Nanobody substitutions at the surface of a Bacillota oxidoreductase

The surface covered by the nanobody is a largely hydrophobic stretch of beta strands, bordered by loops and a helix, on an NAD(P)-dependent oxidoreductase from Bacillota. All structures and binding changes are computed rather than measured, reflecting how favorable each modelled interface looks.

Target, possibly one domain of the enzyme: MMKIGFIGVGVMGKGMVKNLCKANYDVSIYTRTKDKVLDILDQVTWCDSIKECVKDKDIIMTMVGFPKDVEEVYFESDGIIENVNPNSILIDFTTSTPCLSQKIYKICKDKQIFSLDAPVSGEILVH

Starting nanobody: EVQLVESGGGLVQAGGSLRLSCVASGIDISDSALAWYRQPPGNERDWVATIQDDRIMYADSVKGRFTVSRDNAKNTLYLQMNSLEPEDTATYYCWDAMQLIWGQGTLVTVSS

Backbone model:
Amino acid sequence: MMKIGFIGVGVMGKGMVKNLCKANYDVSIYTRTKDKVLDILDQVTWCDSIKECVKDKDIIMTMVGFPKDVEEVYFESDGIIENVNPNSILIDFTTSTPCLSQKIYKICKDKQIFSLDAPVSGEILVH
Amino acid sequence: EVQLVESGGGLVQAGGSLRLSCVASGIDISDSALAWYRQPPGNERDWVATIQDDRIMYADSVKGRFTVSRDNAKNTLYLQMNSLEPEDTATYYCWDAMQLIWGQGTLVTVSS
């Protein structure tokens, strides 16, 4: 069973998490507002931090609000880049700028971390 | 429409070799990160290797014995498996990160 760390469970992120659970992924989540995800807590593993959420995962998915939020969750010292396992694949579903996407790719490549940008418009969501 | 189809599995003696293929359709593998996983009988799927661009990473258990390559013109991912041992017995799966899609798998059985 593929293990997913999902960061940023707002309105769109919650929908994606529910679909991933239906597809039998092992989903762990981190989000700032636990009250908004109480209805799915029996389907996921709730994490208190990004570090906990990315530990021992095959895939790390992000669906946060704005480009500055993407920078924060990726590049801060308690963020994804400093804590992710080398074999993990990072996939950002956030609507980021092309410049930020290129920055993430270059930093990940230099650190031997696999990363992809995915379209926000969801044509590739698991069914 | 998007598919990954593995082939090349079979029965092989310990110490032998097999080459697995994963043919993709509906996607361009040159734009993606692709991985091999394997599921031993009665066990969870284990990561084997990942390739993106010119970077390849292997699980410690297969380093030096397995080689990943791809042919972008044929849209095909390969896994060359050498020095096979009974512990390598598993169904081998190709996986695409861009589409989050699995192949159907190909069974490899390594007999002693």
């Amino acid at each position: 069973m593929m293990k997913i760390g999902f960061i940023g469970v707002g309105v769109m992120g919650k929908g994606m998490v529910k679909n991933l659970c239906k597809a039998n992924y092992d989903v762990s989540i981190y989000t700032r507002t636990k009250d908004k995800v109480l209805d799915i807590l029996d389907q996921v593993t709730w994490c208190d931090s990004i570090k906990e959420c990315v530990k021992d995962k095959d895939i790390i998915m992000t669906m946060v609000g704005f480009p500055k939020d993407v920078e924060e969750v990726y590049f801060e010292s308690d963020g994804i880049i400093e804590n992710v396992n080398p074999n993990s694949i990072l996939i950002d579903f956030t609507t980021s700028t092309p410049c930020l996407s290129q920055k993430i790719y270059k930093i990940c490549k230099d650190k031997q971390i696999f990363s992809l940008d995915a379209p926000v418009s969801g044509e590739i969501l698991v069914h | 429409e998007v598919q990954l189809v593995e082939s090349g599995g079979g029965l092989v003696q310990a110490g032998g070799s097999l080459r697995l293929s994963c043919v993709a359709s509906g996607i361009d593998i040159s734009d993606s990160a692709l991985a091999w996983y394997r599921q031993p009988p009665g066990n969870e799927r284990d990561w084997v290797a990942t390739i993106q661009d010119d970077r390849i990473m292997y699980a410690d258990s297969v380093k030096g014995r397995f080689t990943v390559s791809r042919d972008n013109a044929k849209n095909t991912l390969y896994l060359q498996m050498n020095s096979l041992e009974p512990e390598d017995t598993a169904t081998y799966y190709c996986w695409d990160a861009m589409q989050l899609i699995w192949g159907q798998g190909t069974l490899v059985t390594v007999s002693s």

Numbering is sequential along each chain, not by an antibody scheme. Initially, the binder's CDR2 loop lies around target Phe114, while CDR3 meets target Met2, Ile59, Met61 and Ile89. Each variant is made from and compared with the baseline, the best design up to that point.

Variant 1. Isoleucine in place of Met57, in CDR2, is predicted to weaken binding. Methionine rests against target Pro86, Asn87 and Phe114. Isoleucine keeps Phe114 but trades the other two for Gln112, and its stiffer, branched shape may fit this spot less well.

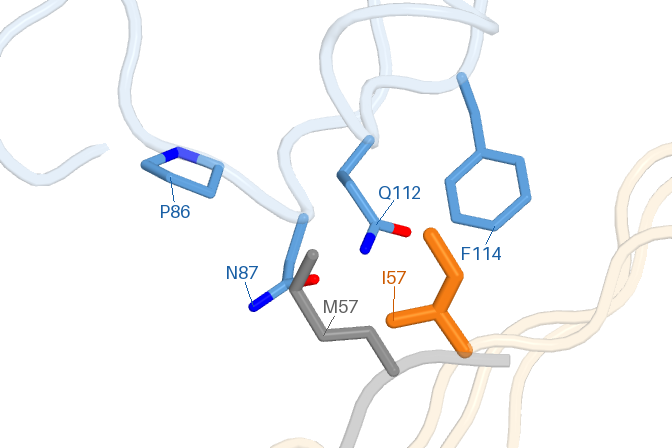
Isoleucine in place of Met57 near target Pro86, Asn87, Gln112 and Phe114, with the old side chain gray, the new one orange and target residues blue. Throughout, dashed lines are the polar contacts of just the one model drawn; the text counts only contacts that most of the models share.

Variant 2. With tyrosine in place of Thr50, in CDR2, predicted affinity falls. The ring adds target Ile89 to threonine's contact with Phe114, but the binder shifts. Despite new hydrogen bonds elsewhere, binder Gln52 loses its bond to the target's Ser115 backbone, and binder Asp53 its bond to Tyr105. The ring is probably too bulky for the original arrangement.

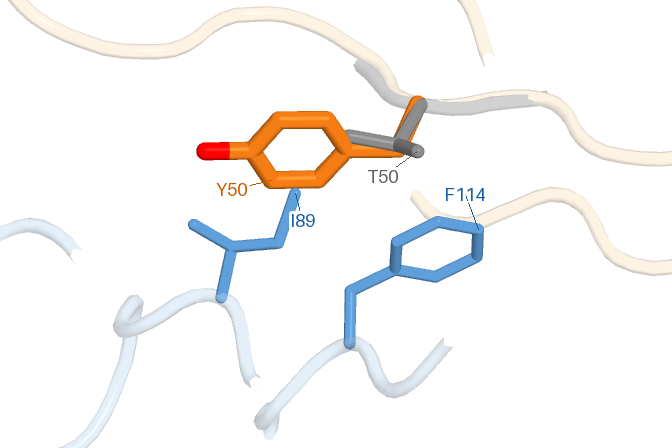
Tyrosine in place of Thr50 near target Ile89 and Phe114, with the old binder laid onto the new pose.

Variant 3. Glycine in place of Met57 is predicted to boost binding greatly. The position now only grazes target Asn87, Gln112 and Phe114, but its neighbors engage: the binder's Ile56 backbone hydrogen-bonds to target Gln112, and binder Thr50 reaches Ile89. Removing the side chain seems to let CDR2 settle against the target. This variant becomes the baseline.

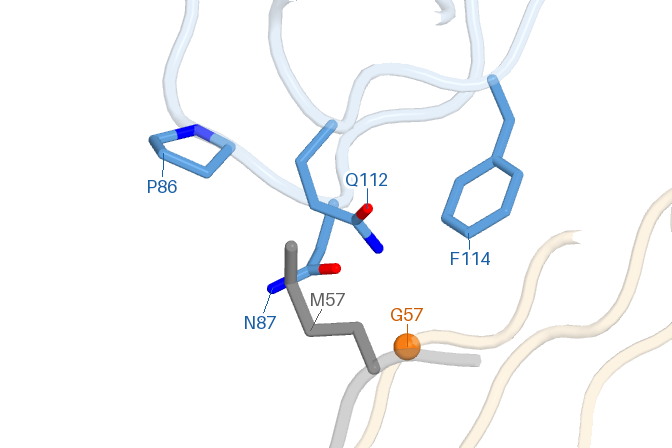
Glycine in place of Met57 near target Pro86, Asn87, Gln112 and Phe114.

Variant 4. For leucine in place of Gly57, the predicted effect is negative. Leucine restores methionine's contacts with target Pro86, Asn87 and Phe114, but the binder loses the hydrogen bonds from Ile56 to target Gln112 and from Trp102 to target Tyr25. Local packing apparently does not repay that cost.

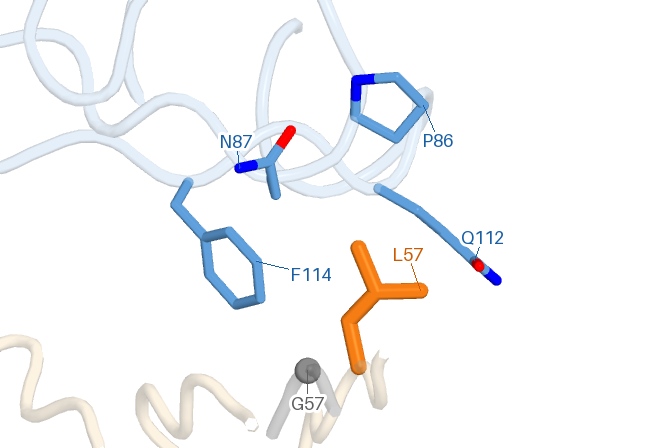
Leucine in place of Gly57 near target Pro86, Asn87, Gln112 and Phe114.

Variant 5. Predicted affinity falls sharply with glutamine in place of Gly57. Glutamine lies against target Phe114 and hydrogen-bonds to the Ile113 backbone, but the binder moves, and its Gln52 loses hold of target Phe114 and Ser115. A polar side chain appears no easier to accommodate here than a hydrophobic one.

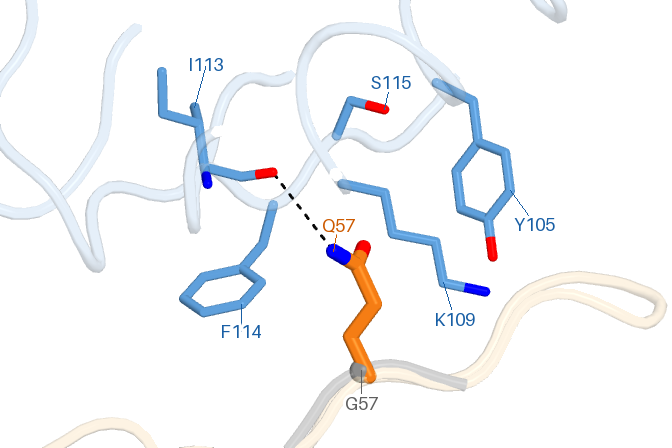
Glutamine in place of Gly57 near target Ile113, Phe114 and Ser115, with the old binder laid onto the new pose.

Variant 6. Methionine in place of Arg55, in CDR2, is predicted to strengthen binding. Arginine touches target Lys109 and Phe114 and hydrogen-bonds to the Ile113 backbone. Methionine gives up that bond but nestles against all three residues and Gln112. Removing a positive charge beside the lysine plausibly helps, and the substitution joins the baseline.

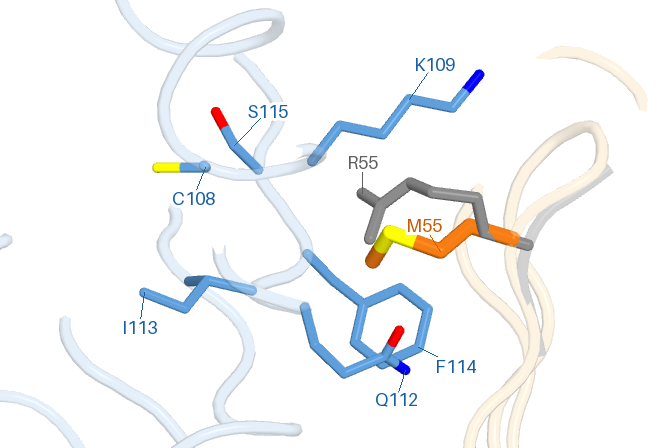
Methionine in place of Arg55 near target Lys109, Gln112, Ile113 and Phe114.

Variant 7. Arginine in place of Met98, in CDR3, leaves predicted affinity essentially unchanged. Both touch target Leu116. Arginine exchanges a contact with target Ala118 and a backbone hydrogen bond to Ser121 for a contact with Pro119 and a bond to the Asp117 backbone, apparently an even trade. The baseline keeps methionine.

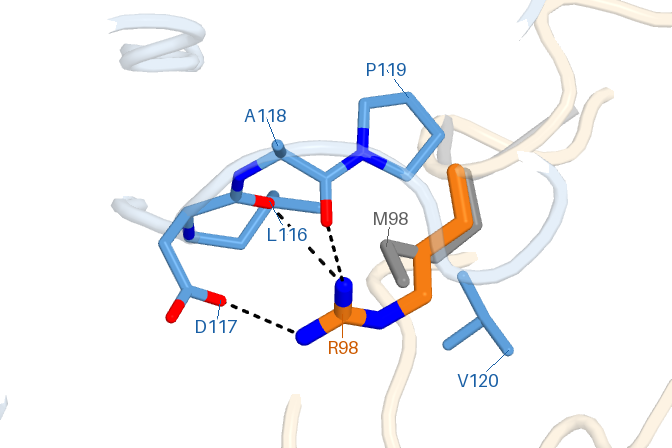
Arginine in place of Met98 near target Leu116, Asp117, Ala118 and Pro119.

Variant 8. With arginine in place of Tyr58 and valine in place of Ile101, the predicted effect is neutral. Tyr58, in CDR2, only brushes target Asn87, while Ile101, in CDR3, and both replacements make no lasting contact. The hydrogen bond from binder Tyr37 to target Asp58 disappears without evident cost. Neither substitution is kept.

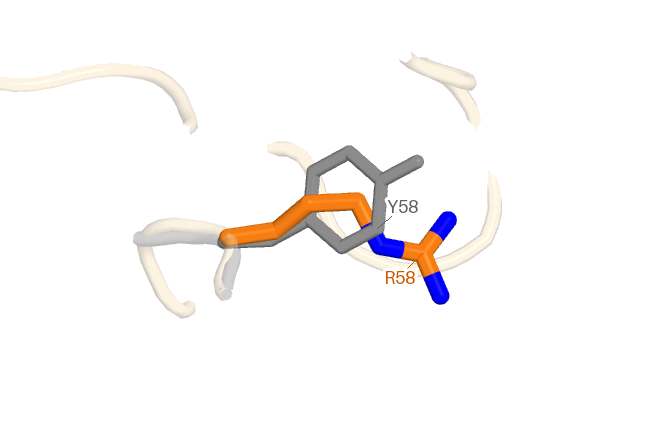
Arginine in place of Tyr58, with no target residue close enough to be drawn.

Variant 9. Aspartate in place of Met55, together with valine in place of Trp95, is predicted to diminish binding severely. The variant cannot be placed reliably on the target, so its contacts are unknown. It removes both the CDR2 methionine beside target Phe114 and the CDR3 ring covering target Met2, Ile59 and Ile89, and their shares of the loss cannot be separated.

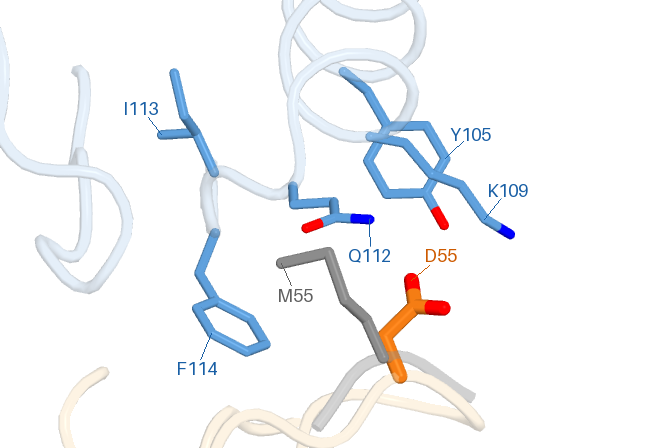
Aspartate in place of Met55 near target Lys109, Gln112, Ile113 and Phe114.

Variant 10. Tyrosine in place of Met55 has a negative predicted effect. It keeps contact with target Lys109, Gln112 and Phe114 and hydrogen-bonds to the backbone of Gln112 and Ile113. However, binder Ile56 and Tyr37 lose their bonds to target Gln112 and Asp58, respectively. The rigid ring may disturb the seating of CDR2.

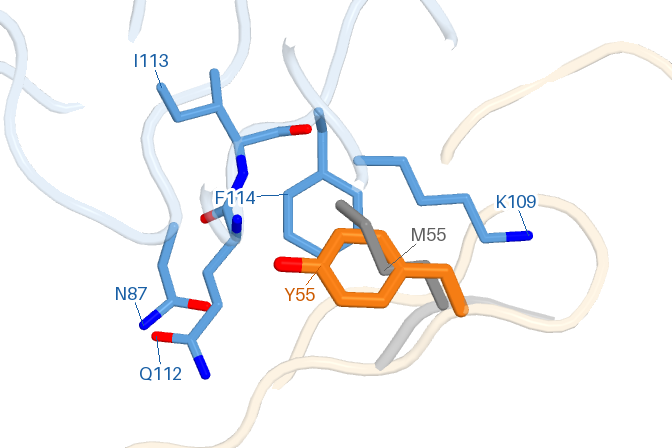
Tyrosine in place of Met55 near target Lys109, Gln112, Ile113 and Phe114.

Variant 11. Serine in place of Trp95 is predicted to weaken binding. Tryptophan spans target Met2, Ile59 and Ile89, whereas serine makes no stable contact. Binder Ala33 and Ala97 pick up target Leu116 and Ile89, respectively, but these small groups seem a poor substitute for a broad ring on a hydrophobic patch.

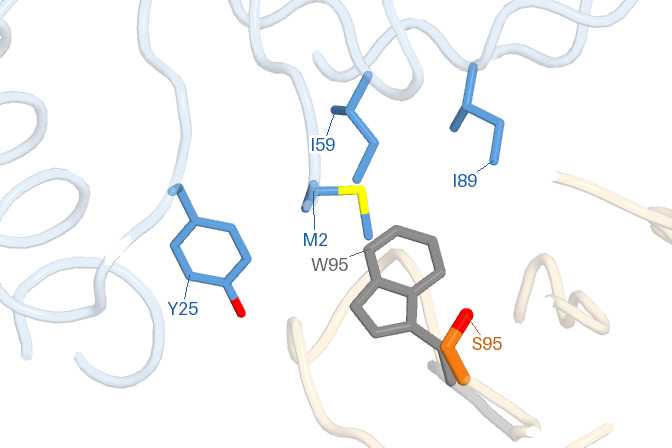
Serine in place of Trp95 near target Met2, Ile59 and Ile89.

Variant 12. With serine in place of Gly57, predicted affinity falls. Serine touches target Phe114, while binder Met55 loses contact with target Lys109. Since even this small side chain is unfavorable, the loop may need either the clearance or the backbone flexibility that glycine provides.

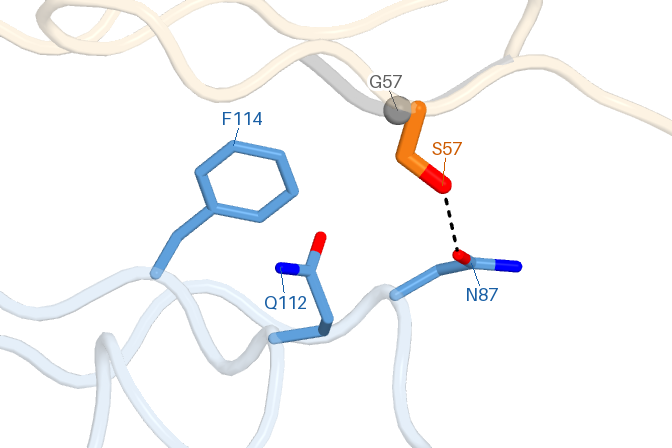
Serine in place of Gly57 near target Asn87, Gln112 and Phe114.

Variant 13. Leucine in place of Met98 is predicted to leave binding much as it is. It retains target Leu116 and drops the contacts with Ala118 and Ser121, which suggests that those two contribute little. The baseline stands.

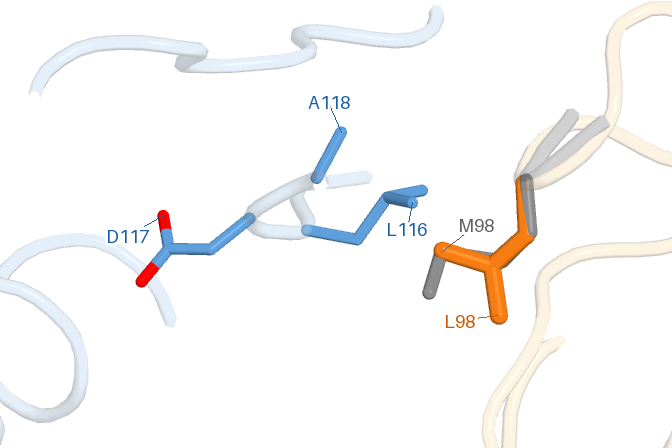
Leucine in place of Met98 near target Leu116, Asp117 and Ala118.

Variant 14. The predicted effect of glutamate in place of Asp54, in CDR2, is negligible. Either acid forms a salt bridge with Lys109 on the target's helix. The longer glutamate also leans against the lysine, to no apparent benefit, and aspartate stays.

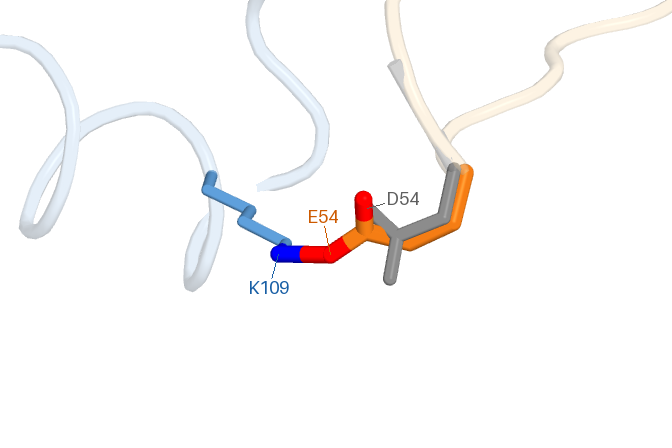
Glutamate in place of Asp54 beside target Lys109.

Variant 15. Predicted affinity falls steeply with glutamate in place of Asp53 and aspartate in place of Ala97. In CDR2, Glu53 keeps the hydrogen bond to target Tyr105 and adds a salt bridge to Lys109. In CDR3, Asp97 meets target Ile89 instead of Leu116, while binder Thr50 and Leu100 lose target Ile89 and Met61, respectively. A charge among hydrophobic residues is a plausible cause, although neither substitution is tested alone.

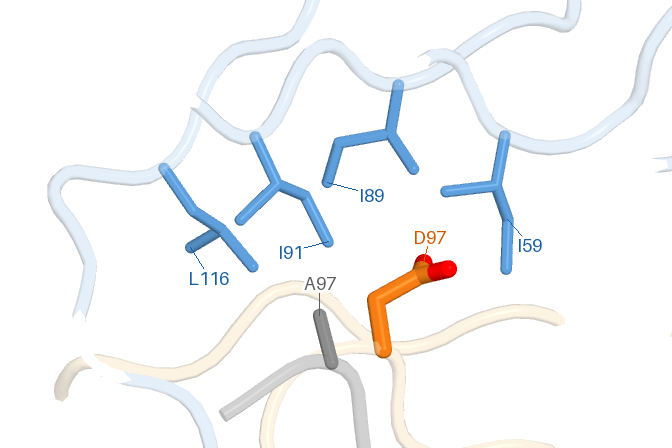
Aspartate in place of Ala97 near target Ile59, Ile89, Ile91 and Leu116.

Variant 16. Arginine in place of Met98 and phenylalanine in place of Leu100 are together predicted to boost binding. Arg98 touches only target Leu116. Where Leu100 meets target Met61 and Ile124, the phenylalanine ring sits in a hydrophobic pocket formed by Met2, Ile4, Leu20, Tyr25, Met61 and Leu125. Because arginine alone is neutral in variant 7, the ring probably supplies the gain. Both substitutions enter the baseline.

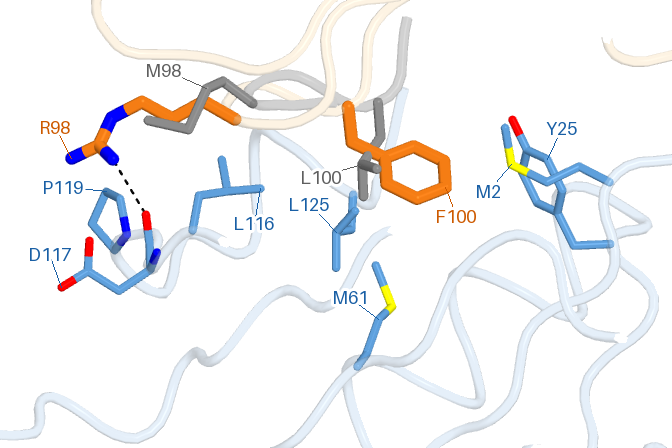
Phenylalanine in place of Leu100 and arginine in place of Met98 near target Met2, Tyr25, Met61, Leu116 and Leu125.

Variant 17. With arginine in place of Ser32 and serine in place of Met55, predicted affinity holds about level. In CDR1, a faint contact with target Leu116 disappears. Ser55 only skims target Lys109 and Phe114, so methionine's packing may be dispensable, and its earlier advantage may owe more to the removal of arginine. The pair is not kept.

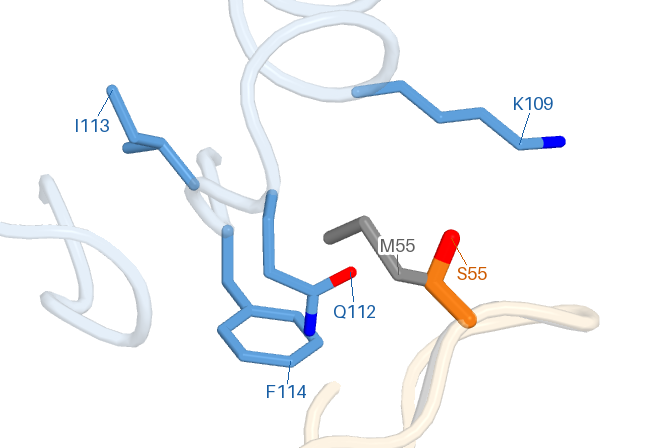
Serine in place of Met55 near target Lys109, Gln112, Ile113 and Phe114.

Variant 18. Isoleucine in place of Tyr58 has no appreciable predicted effect. The glancing contact with target Asn87 is lost and nothing replaces it, consistent with a position outside the working interface. Tyrosine remains.

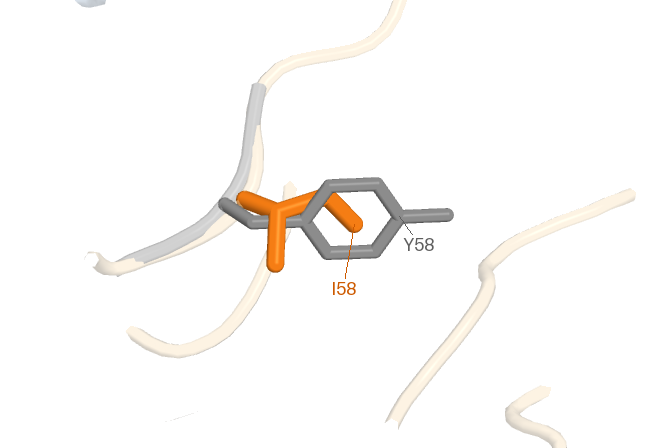
Isoleucine in place of Tyr58, with no target residue close enough to be drawn.

Variant 19. Lysine in place of Arg98 is predicted neither to strengthen nor to weaken binding. It keeps the positive charge and adds target Pro119 to the Leu116 contact. Every residue tried here reaches Leu116, perhaps through the hydrocarbon part of its side chain. Arginine is retained.

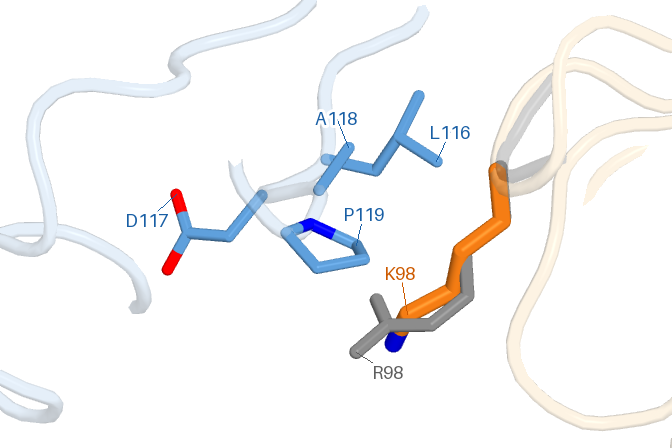
Lysine in place of Arg98 near target Leu116 and Pro119.

The best design overall is variant 16, which differs from the start by Met55, Gly57, Arg98 and Phe100. Its modelled interface is confident, and its predicted affinity is far above that of the starting nanobody.

Final sequence: EVQLVESGGGLVQAGGSLRLSCVASGIDISDSALAWYRQPPGNERDWVATIQDDMIGYADSVKGRFTVSRDNAKNTLYLQMNSLEPEDTATYYCWDARQFIWGQGTLVTVSS

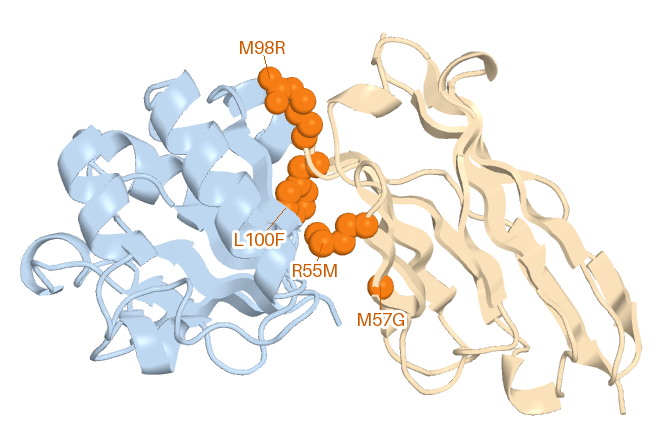
The final complex, with the target pale blue, the binder pale orange and the side chains that differ from the start as orange spheres.

Against this target, the predictions favor aromatic side chains in CDR3 over the hydrophobic surface: Trp95 on target Met2, Ile59 and Ile89, and probably Phe100 in the pocket around target Met61. In CDR2, around target Phe114, they favor glycine at 57, the compact threonine over tyrosine at 50, and methionine or perhaps serine at 55. Polar links border this region in the best design, from binder Gln52 to the target's Ser115 backbone, Asp53 to Tyr105, an acid at 54 to Lys109, and the Ile56 backbone to Gln112. Binder positions 58 and 98 tolerate varied side chains.

The predictions disfavor every side chain tried at binder position 57, arginine or tyrosine at 55, a small residue at 95 and, less certainly, an acid at 97. Added contacts tend not to help when they cost CDR2 its existing hydrogen bonds.